# Shaping a nanobody against a Pedobacter DUF190 protein

The surface this binder covers is one face of a helix, together with the neighbouring strands and a loop. It belongs to a DUF190 domain-containing protein from Pedobacter, and the sequence shown may be just one domain. The binder is a 126-residue nanobody (VHH).

Target sequence: METTFSICVTLNLKKKKLPYGKFSLGREKALSMEIFSMLKGKNGDGHPCAIQMELSQEIAGLPVPISMIYCSLEELKENVAVISREIFRIAQLEEGDIIPLQ

Starting binder: QVQLVESGGGLVQAGDSLRLSCAASGRTSSIYSMAWFRQAPGKEREFVAAIYWSDGSTYYADSVRGRFTISKDNAKNTVNLRMNSLKSEDTAIYYCAADILDPGRRISNDLFMTYWGQGTQVTVSS

This is the structural model for those sequences.
């Protein structure tokens, strides 16, 4: 069966967790873990308004958590830029390969 | 990215000792831990030993504790597995693995290893 890797972003609000987004990373475990290793954040939940980013492996539709960091909003902005850049690099895509709106 | 190359496998007799080495190259500064796993024919891959890169803490499977010693050489980016008092049940392909994420208490779980070597055969005859 196929396995896939993703980074899931969750906002840890005082009384609830709010799913924010998900980045699909493909099937390559080492590349996915390398991308995640580039992200800024801390282990644990010591930040007041922690944003959770979790690397997980989906096996037969079931997520298996691999690693987790907590980051600030500023760090999230930087991390999204890194993830986006690395996804394009792995797929060998350039901005011109994206079909423009309209 | 990190490349891992195992060496030191071979055919030995029960009771003998053998030393495996794993050389890491590439972006080795990203390594948090290194481990040895092994797989005998028809069996699932199992944890053998691991070492944290930062403080040198070591962990062993119960089946090898007291007989096997894992160590690291920071200058050469090499991890060694000294195997003493070898038994026929130690016969397996031995894999070196490296993790570039902080595994916490997951150091013995092969799911969390980032890079793998191709393995080296150890055969223990009686």
């Amino acid at each position: 069966m196929e396995t896939t890797f993703s980074i899931c972003v969750t906002l840890n609000l005082k009384k609830k967790k709010l799913p924010y987004g998900k980045f699909s990373l493909g099937r390559e475990k080492a590349l996915s873990m390398e991308i995640f290793s580039m992200l800024k954040g801390k282990n644990g939940d010591g930040h007041p308004c922690a944003i959770q980013m979790e690397l997980s492996q989906e096996i037969a539709g079931l997520p298996v958590p691999i690693s987790m960091i907590y980051c600030s909003l500023e760090e999230l902005k930087e991390n999204v830029a890194v993830i986006s850049r690395e996804i394009f690099r792995i797929a060998q895509l350039e901005e011109g390969d994206i079909i423009p709106l309209q | 990215q990190v490349q891992l190359v195992e060496s030191g496998g071979g055919l030995v007799q029960a009771g003998d000792s053998l030393r495996l080495s794993c050389a890491a190259s590439g972006r080795t500064s990203s390594i948090y831990s290194m481990a040895w796993f092994r797989q005998a024919p028809g069996k699932e891959r199992e944890f053998v030993a691991a070492i944290y890169w930062s403080d040198g803490s070591t962990y062993y499977a119960d089946s090898v504790r007291g007989r096997f010693t894992i160590s690291k050489d920071n200058a050469k980016n090499t991890v060694n597995l000294r195997m003493n008092s070898l038994k026929s049940e130690d016969t397996a392909i031995y894999y070196c693995a490296a993790d570039i994420l902080d595994p916490g208490r997951r150091i013995s779980n092969d799911l969390f290893m980032t890079y793998w070597g191709q393995g080296t055969q150890v055969t223990v005859s009686s």

All structures and binding effects here, however believable, are computed predictions and have not been measured. Numbering runs sequentially along each chain and follows no antibody scheme. Substitutions are always in the binder, and CDR1, CDR2 and CDR3 are its variable loops. Each variant is made from, and compared with, the best design so far, called the current lead.

## 1. Positions 29 and 30

What happens when CDR1 receives p.Ser29Phe and p.Ser30Arg?

Prediction: The modelled interaction gets much weaker, and the starting design stays. Neither serine holds a steady contact with the target, yet with these larger side chains the binder has no dependable placement. The original contacts do not explain why.

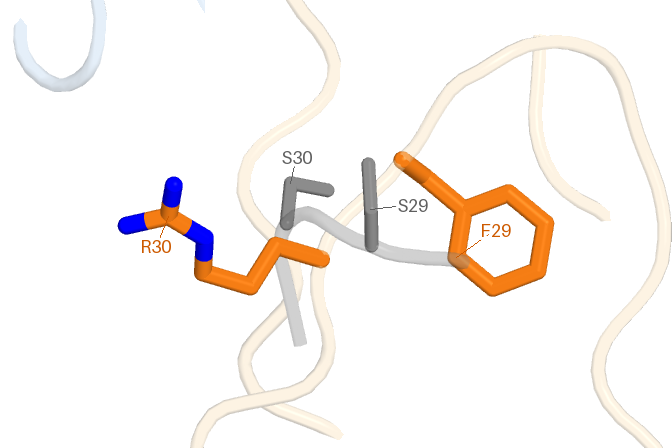
Close-up of p.Ser29Phe and p.Ser30Arg on the starting pose, with old side chains gray and new ones orange; target residues, blue in these views, are too distant to appear. Only one of the repeated predictions is pictured each time, with dashes for its possible hydrogen bonds; the text follows the consensus of the predictions, so the two can differ.

## 2. Positions 30 and 112

How does p.Ser30Arg fare alongside p.Phe112Val?

Prediction: This variant is a far poorer predicted binder. In CDR3, Phe112 rests against the target's Ile66, and the shorter valine may not reach as well. The variant's pose is too uncertain to confirm this or to separate the two substitutions.

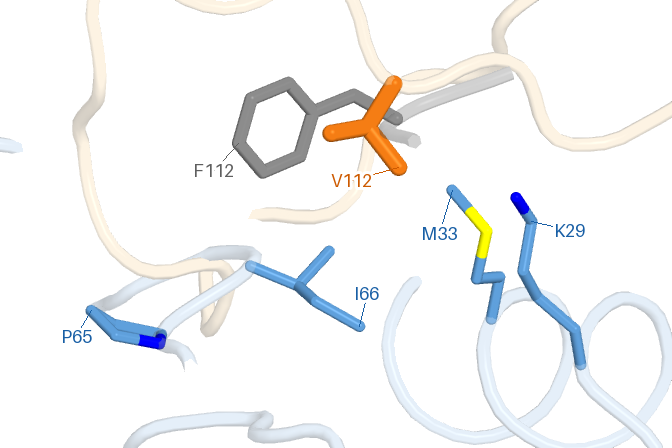
The p.Phe112Val site, overlaid on the starting pose, with target Lys29, Met33, Pro65 and Ile66.

## 3. Positions 102 and 114

What do p.Asp102Leu and p.Thr114Val do in CDR3?

Prediction: Predicted binding is much weaker. Asp102 hydrogen-bonds to Asn43 in the target's loop, which a leucine side chain cannot do. Thr114 lies against the target's Ala30 and Met33, and valine keeps its shape without the hydroxyl. Either loss of polarity could matter, but no reliable pose emerges.

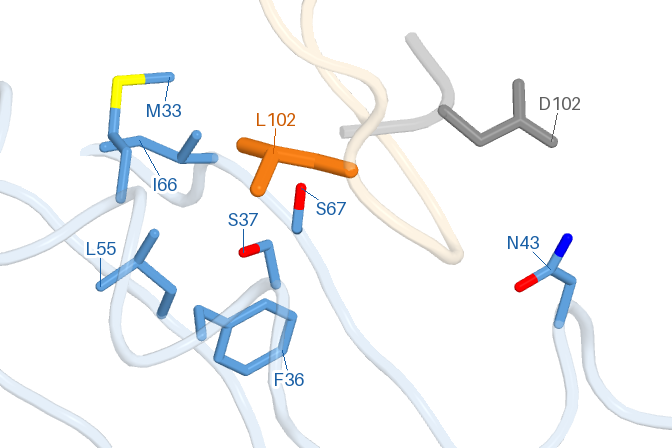
The p.Asp102Leu site with target residues including Phe36, Ser37 and Asn43.

## 4. Positions 102 and 112

What follows from p.Asp102Glu with p.Phe112Met?

Prediction: The modelled interaction weakens sharply. Glutamate keeps the charge of Asp102 but lengthens the side chain that meets the target's Asn43. Methionine replaces a rigid ring beside the target's Ile66 with a flexible chain. The binder's position becomes uncertain, so similar chemistry is evidently not enough for this pair.

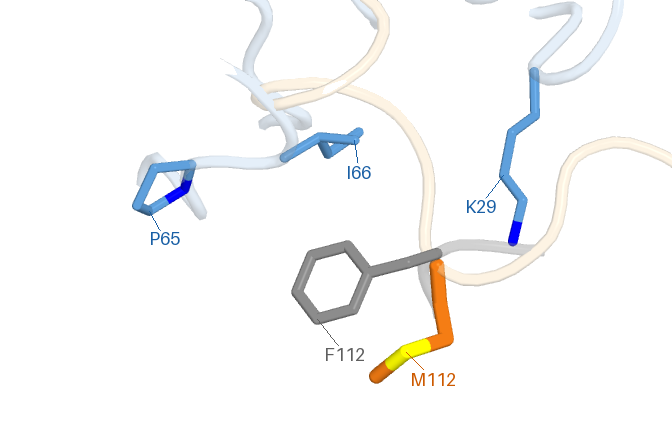
The p.Phe112Met site, overlaid on the starting pose, with target Lys29, Pro65 and Ile66.

## 5. Positions 101 and 111

How does the binder respond to p.Leu101Ile and p.Leu111His?

Prediction: It becomes a much poorer predicted binder, with no settled pose. Leu101 nestles against Met33, Phe36 and Ser37 on the target's helix, where isoleucine's earlier branch may fit badly. Leu111 hydrogen-bonds through its backbone to the target's Lys29. Histidine could keep that bond but brings a more polar side chain.

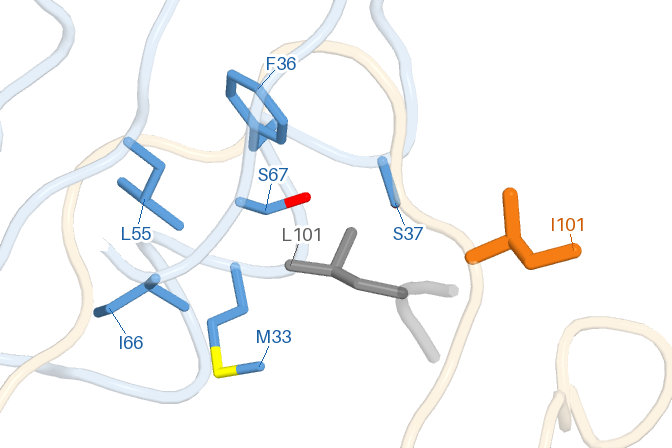
The p.Leu101Ile site, overlaid on the starting pose, with target residues including Met33, Phe36 and Ser37.

## 6. Positions 101 and 115

What is the effect of p.Leu101Gly and p.Tyr115Gly?

Prediction: Predicted binding is far weaker, and the binder cannot be placed with confidence. Leu101 covers part of the target's helix, while Tyr115 touches the target's Ala30 and Glu34 and hydrogen-bonds to the latter. Glycine removes both side chains and probably loosens CDR3 too.

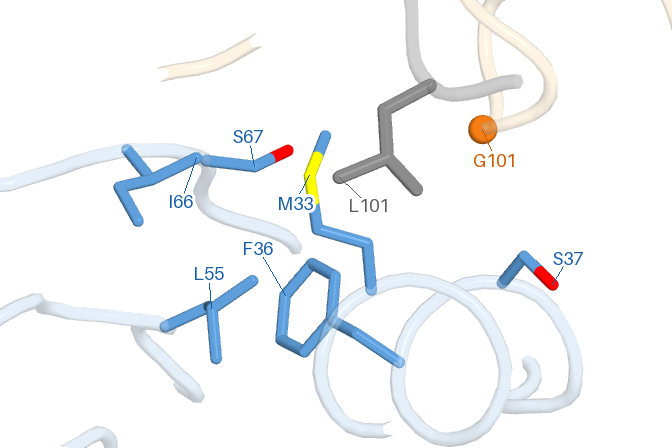
The p.Leu101Gly site, overlaid on the starting pose, with target residues including Met33, Phe36 and Leu55.

## 7. Positions 100 and 111

Where do p.Ile100Leu and p.Leu111Ala take the design?

Prediction: The modelled interaction is much weaker, so the starting design remains the current lead. Ile100 sits against the target's Glu34 and Ser37, and leucine redistributes that bulk. Alanine trims the residue whose backbone binds the target's Lys29. Without a trustworthy pose, neither can be singled out.

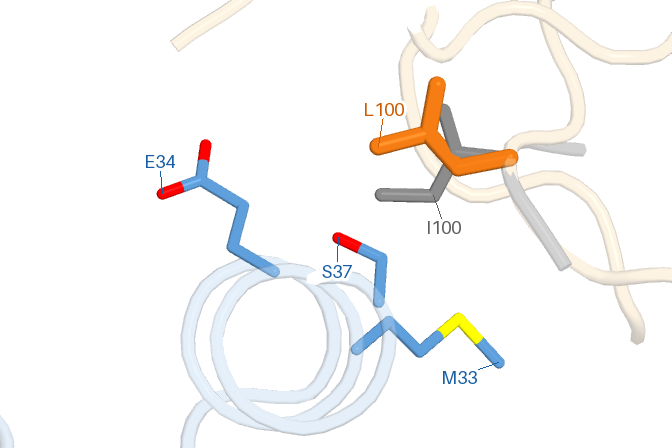
The p.Ile100Leu site with target Met33, Glu34 and Ser37.

## 8. Positions 30 and 32

What happens when p.Ser30Arg is paired with p.Tyr32Lys?

Prediction: Predicted binding is stronger, and both substitutions enter the current lead. Neither original residue has a lasting target contact. Arg30 only grazes the target's Ser37, and Lys32 makes no steady contact, so the contacts explain little. Added positive charge may suit the target's acidic Glu34, but Arg30 also appears in variants 1 and 2, so its partner seems to matter.

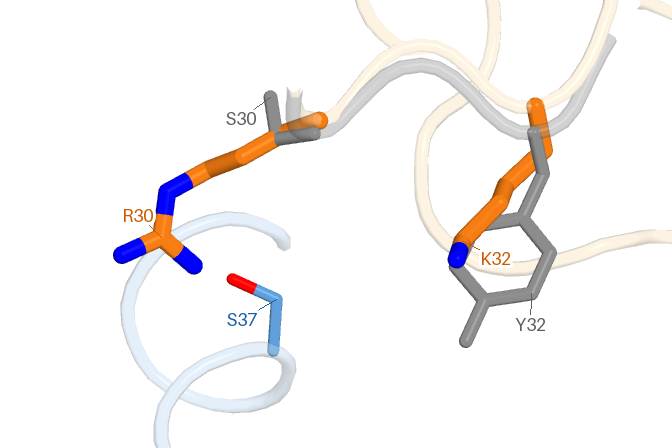
Close-up of p.Ser30Arg and p.Tyr32Lys with target Ser37.

## 9. Positions 99 and 100

How do p.Asp99Ser and p.Ile100Val affect the current lead?

Prediction: The modelled interaction gets stronger, and both are carried forward. Asp99 has no steady target contact, whereas Ser99 brushes the target's Met33. Val100 keeps isoleucine's contacts with target Met33, Glu34 and Ser37.

Elsewhere, Arg30 gains packing on target Met38, Leu111 on target Ile66, and the backbone of Met113 bonds to target Lys29, while Leu101 leaves target Ser67. Less bulk and less negative charge may together let CDR3 seat better.

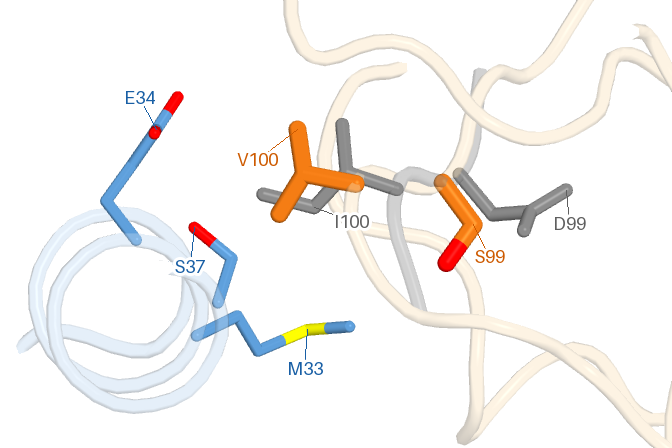
Close-up of p.Asp99Ser and p.Ile100Val with target Met33, Glu34 and Ser37.

## 10. Positions 52 and 100

What comes of p.Tyr52Phe and p.Val100Phe?

Prediction: The result is a far poorer predicted binder with no dependable pose. Tyr52, in CDR2, has no steady target contact, while Val100 lies directly against the target's helix. Crowding by a ring at position 100 is a plausible cause, though the lost hydroxyl at 52 cannot be excluded.

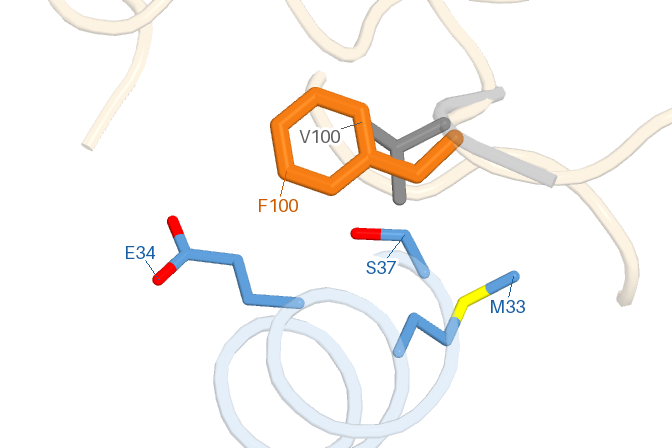
The p.Val100Phe site with target Met33, Glu34 and Ser37.

## 11. Positions 30 and 101

What if p.Arg30Ser is combined with p.Leu101Phe?

Prediction: Predicted binding is much weaker. In the current lead, Arg30 forms a salt bridge with target Glu34 and leans on target Met38; serine offers only a hydrogen bond to Glu34. Phe101 keeps leucine's contacts and adds target Leu55, Ile66 and Ser67. Touching more residues does not guarantee a better fit: the ring may crowd the site, or the loss of arginine may dominate.

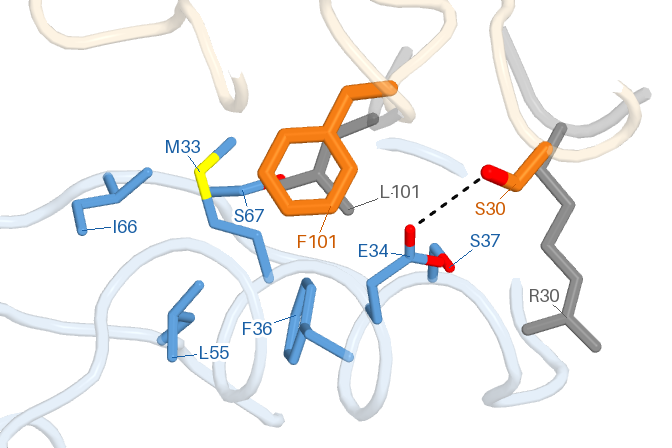
Close-up of p.Arg30Ser and p.Leu101Phe with target residues including Glu34, Phe36, Leu55 and Ile66.

## 12. Positions 106 and 113

How do p.Arg106Leu and p.Met113Tyr fare?

Prediction: The modelled interaction gets weaker. Arg106 hydrogen-bonds to the backbone of target Pro65 and Ile66, whereas leucine only skims Ile66. Tyr113 preserves methionine's backbone bond to target Lys29, and Asp110 gains one as well. The lost arginine bonds are therefore the likelier cause.

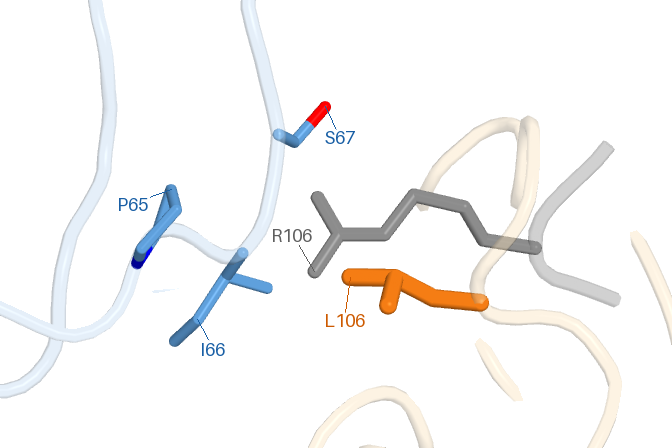
The p.Arg106Leu site with target Pro65, Ile66 and Ser67.

## 13. Positions 111 and 115

What changes with p.Leu111Lys and p.Tyr115Phe?

Prediction: This is a much poorer predicted binder. Lys111 keeps the backbone bond to target Lys29 but shifts from target Ile66 to Val64, bringing charge to a largely hydrophobic patch. Phe115 touches target Ala30 and Glu34 but lacks the hydroxyl that bonds to Glu34. Arg106 also loses its bond to target Pro65. Both substitutions may contribute.

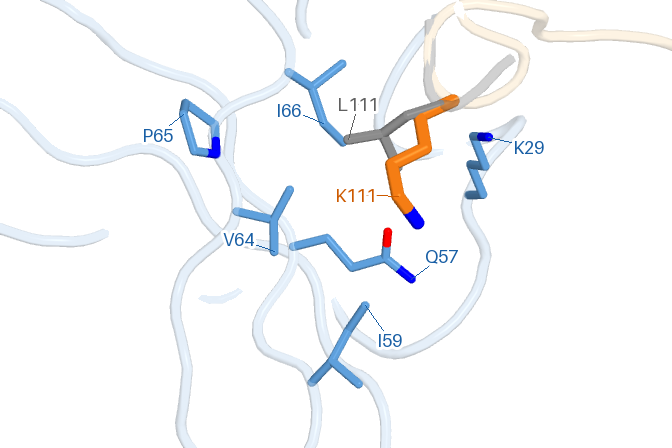
The p.Leu111Lys site with target residues including Lys29, Val64 and Ile66.

## 14. Positions 101 and 111

What is the outcome of p.Leu101Pro with p.Leu111Asp?

Prediction: Predicted binding is far weaker, and no convincing pose remains. Proline restricts the backbone and shortens the side chain that meets target Met33, Phe36 and Ser37. Aspartate puts a charge where leucine rests on target Ile66. Both probably disrupt hydrophobic packing.

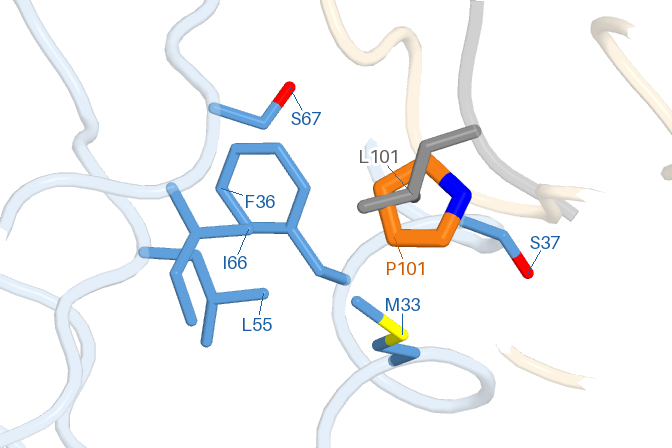
The p.Leu101Pro site with target residues including Met33, Phe36 and Ser37.

## 15. Positions 103 and 111

How does the design respond to p.Pro103Val and p.Leu111Phe?

Prediction: It is a better predicted binder and becomes the current lead. Pro103 has no steady target contact, and valine lightly touches target Ile66. Phe111 retains leucine's backbone bond to target Lys29 and its contact with Ile66, and now also packs against target Lys29 and Gln57. The broad ring appears to fill this site more fully.

The helix contacts shift too. Arg30 gains target Ser37, Val100 leaves target Glu34, and Leu101 trades target Phe36 and Ser37 for Ser67.

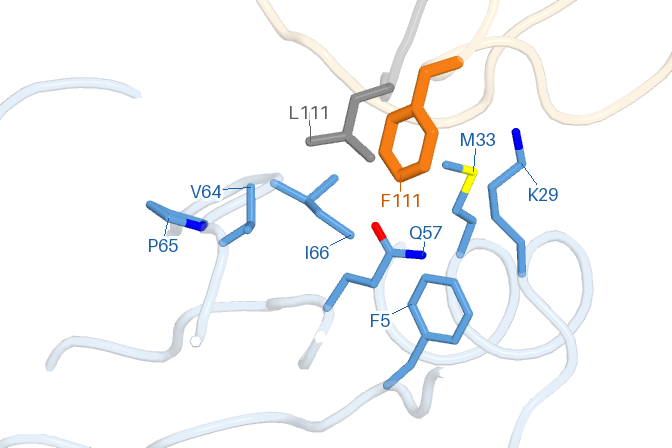
The p.Leu111Phe site with target residues including Phe5, Lys29, Gln57 and Ile66.

## 16. Positions 29 and 111

What do p.Ser29Phe and p.Phe111Leu do together?

Prediction: The modelled interaction is weaker. Position 29 makes no steady target contact with either side chain. Leu111 keeps the backbone bond but gives up the ring's packing on target Lys29, Gln57 and Ile66. Among other shifts, Asp102 loses its bond to target Asn43, while Arg30 forms a salt bridge with target Glu34. The missing ring is the likelier cause.

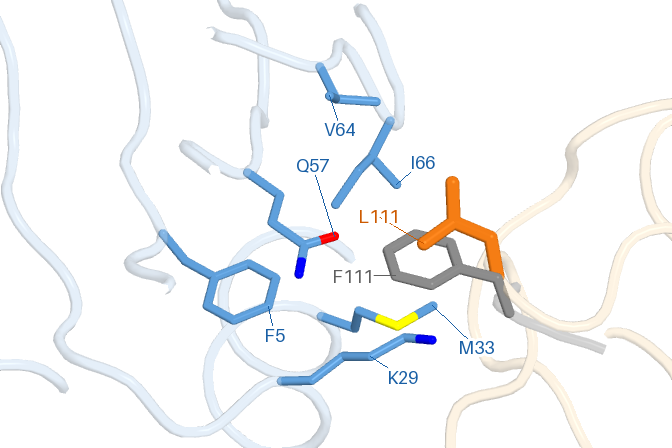
The p.Phe111Leu site with target residues including Lys29, Gln57 and Ile66.

## 17. Positions 29 and 112

What happens when p.Ser29Phe accompanies p.Phe112Val?

Prediction: Predicted binding is about the same, and the current lead stays. Phe29 again has no steady contact. Val112 only grazes target Met33 and Ile66, where phenylalanine packs on Ile66. Gains such as an Arg30 salt bridge to target Glu34 may offset losses such as Phe111's packing on target Lys29. Both substitutions appear in much poorer early variants, so their effects seem to depend on context.

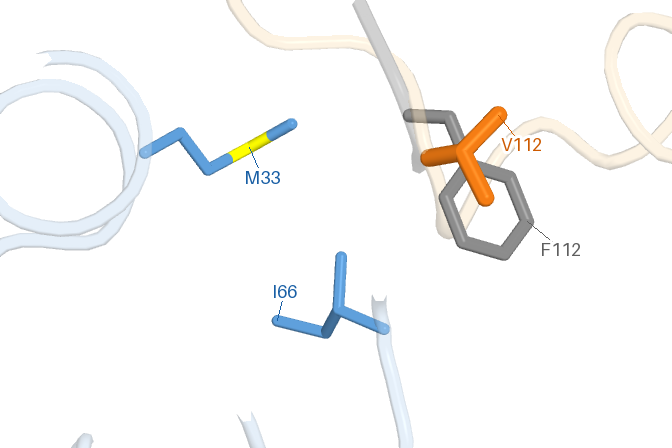
The p.Phe112Val site with target Met33 and Ile66.

## 18. Positions 30 and 111

How does the pair p.Arg30Ser and p.Phe111Leu compare?

Prediction: It gives a poorer predicted binder. Ser30 hydrogen-bonds to target Glu34 but loses arginine's packing on target Ser37 and Met38. The binder's Arg27 gains a salt bridge to Glu34. As in variant 16, Leu111 keeps only its backbone bond, and Asp102 lets go of target Asn43. The repeated pattern supports a role for Phe111, although neither variant changes it alone.

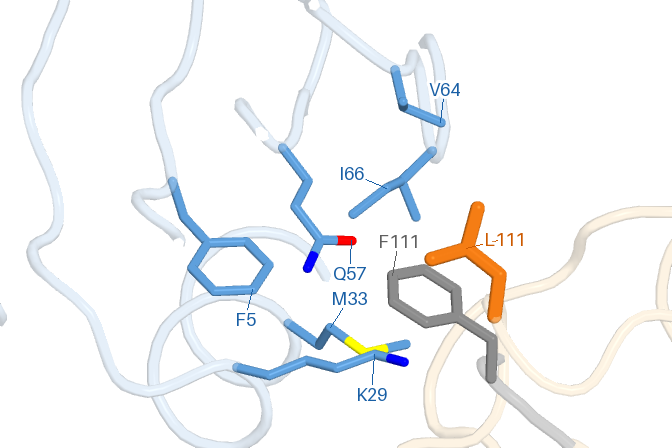
The p.Phe111Leu site with target residues including Phe5, Lys29, Gln57 and Ile66.

## 19. Positions 106 and 112

What results from p.Arg106Pro and p.Phe112Leu?

Prediction: The modelled interaction gets weaker, and the current lead stays. Leu112 still rests on target Ile66, but proline loses Arg106's hydrogen bond to that residue's backbone. The binder's Arg27 also approaches the target's like-charged Arg89, and Phe111 stops packing on target Lys29, although Arg30 gains a salt bridge to target Glu34. As in variant 12, losing Arg106 is a plausible cause.

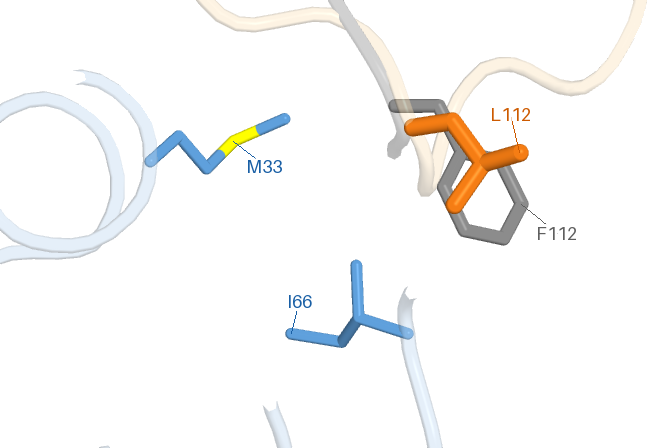
The p.Phe112Leu site with target Met33 and Ile66.

## The final design

Variant 15 is the best overall, carrying p.Ser30Arg, p.Tyr32Lys, p.Asp99Ser, p.Ile100Val, p.Pro103Val and p.Leu111Phe. Its predicted binding is far stronger than that of the starting design, and its interface is modelled with moderate confidence.

Final binder: QVQLVESGGGLVQAGDSLRLSCAASGRTSRIKSMAWFRQAPGKEREFVAAIYWSDGSTYYADSVRGRFTISKDNAKNTVNLRMNSLKSEDTAIYYCAASVLDVGRRISNDFFMTYWGQGTQVTVSS

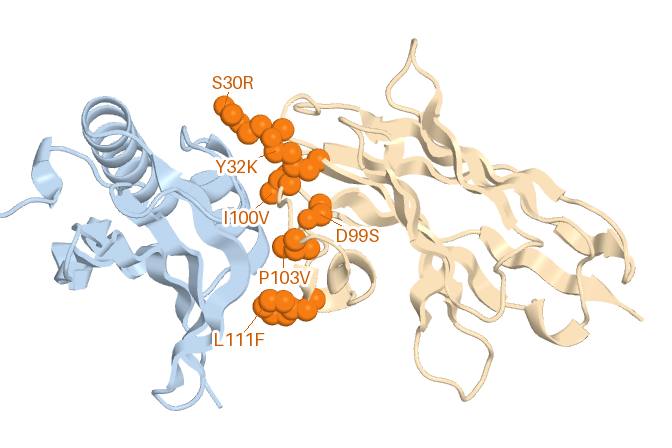
The whole final complex, with the target pale blue, the binder pale orange and side chains that differ from the start as orange spheres.

## What this target wants from a binder

CDR3 carries most of the interface. Because substitutions come in pairs, the preferences at single positions are inferences.

Along the target's helix, the predictions favor a compact, branched Val100 against Met33 and Ser37, with Leu101 beside Met33 and the nearby Ser67. The binder's Thr114 covers target Ala30 and Met33, and its long Arg30 reaches from CDR1 to target Ser37 and Met38. Toward the strands, they favor an aromatic Phe111 against target Lys29, Gln57 and Ile66. Hydrophobic position 112 appears more tolerant in the final design.

The predictions also favor keeping the polar links: Asp102 to target Asn43, Arg106 to the backbone of target Ile66, Tyr115 to target Glu34, and the backbone of position 111 to target Lys29.

They disfavor variants with a ring at 100, a replacement for Leu101, a small or charged residue at 111, or side chains that cannot make these hydrogen bonds. An added contact or salt bridge does not by itself mean stronger predicted binding.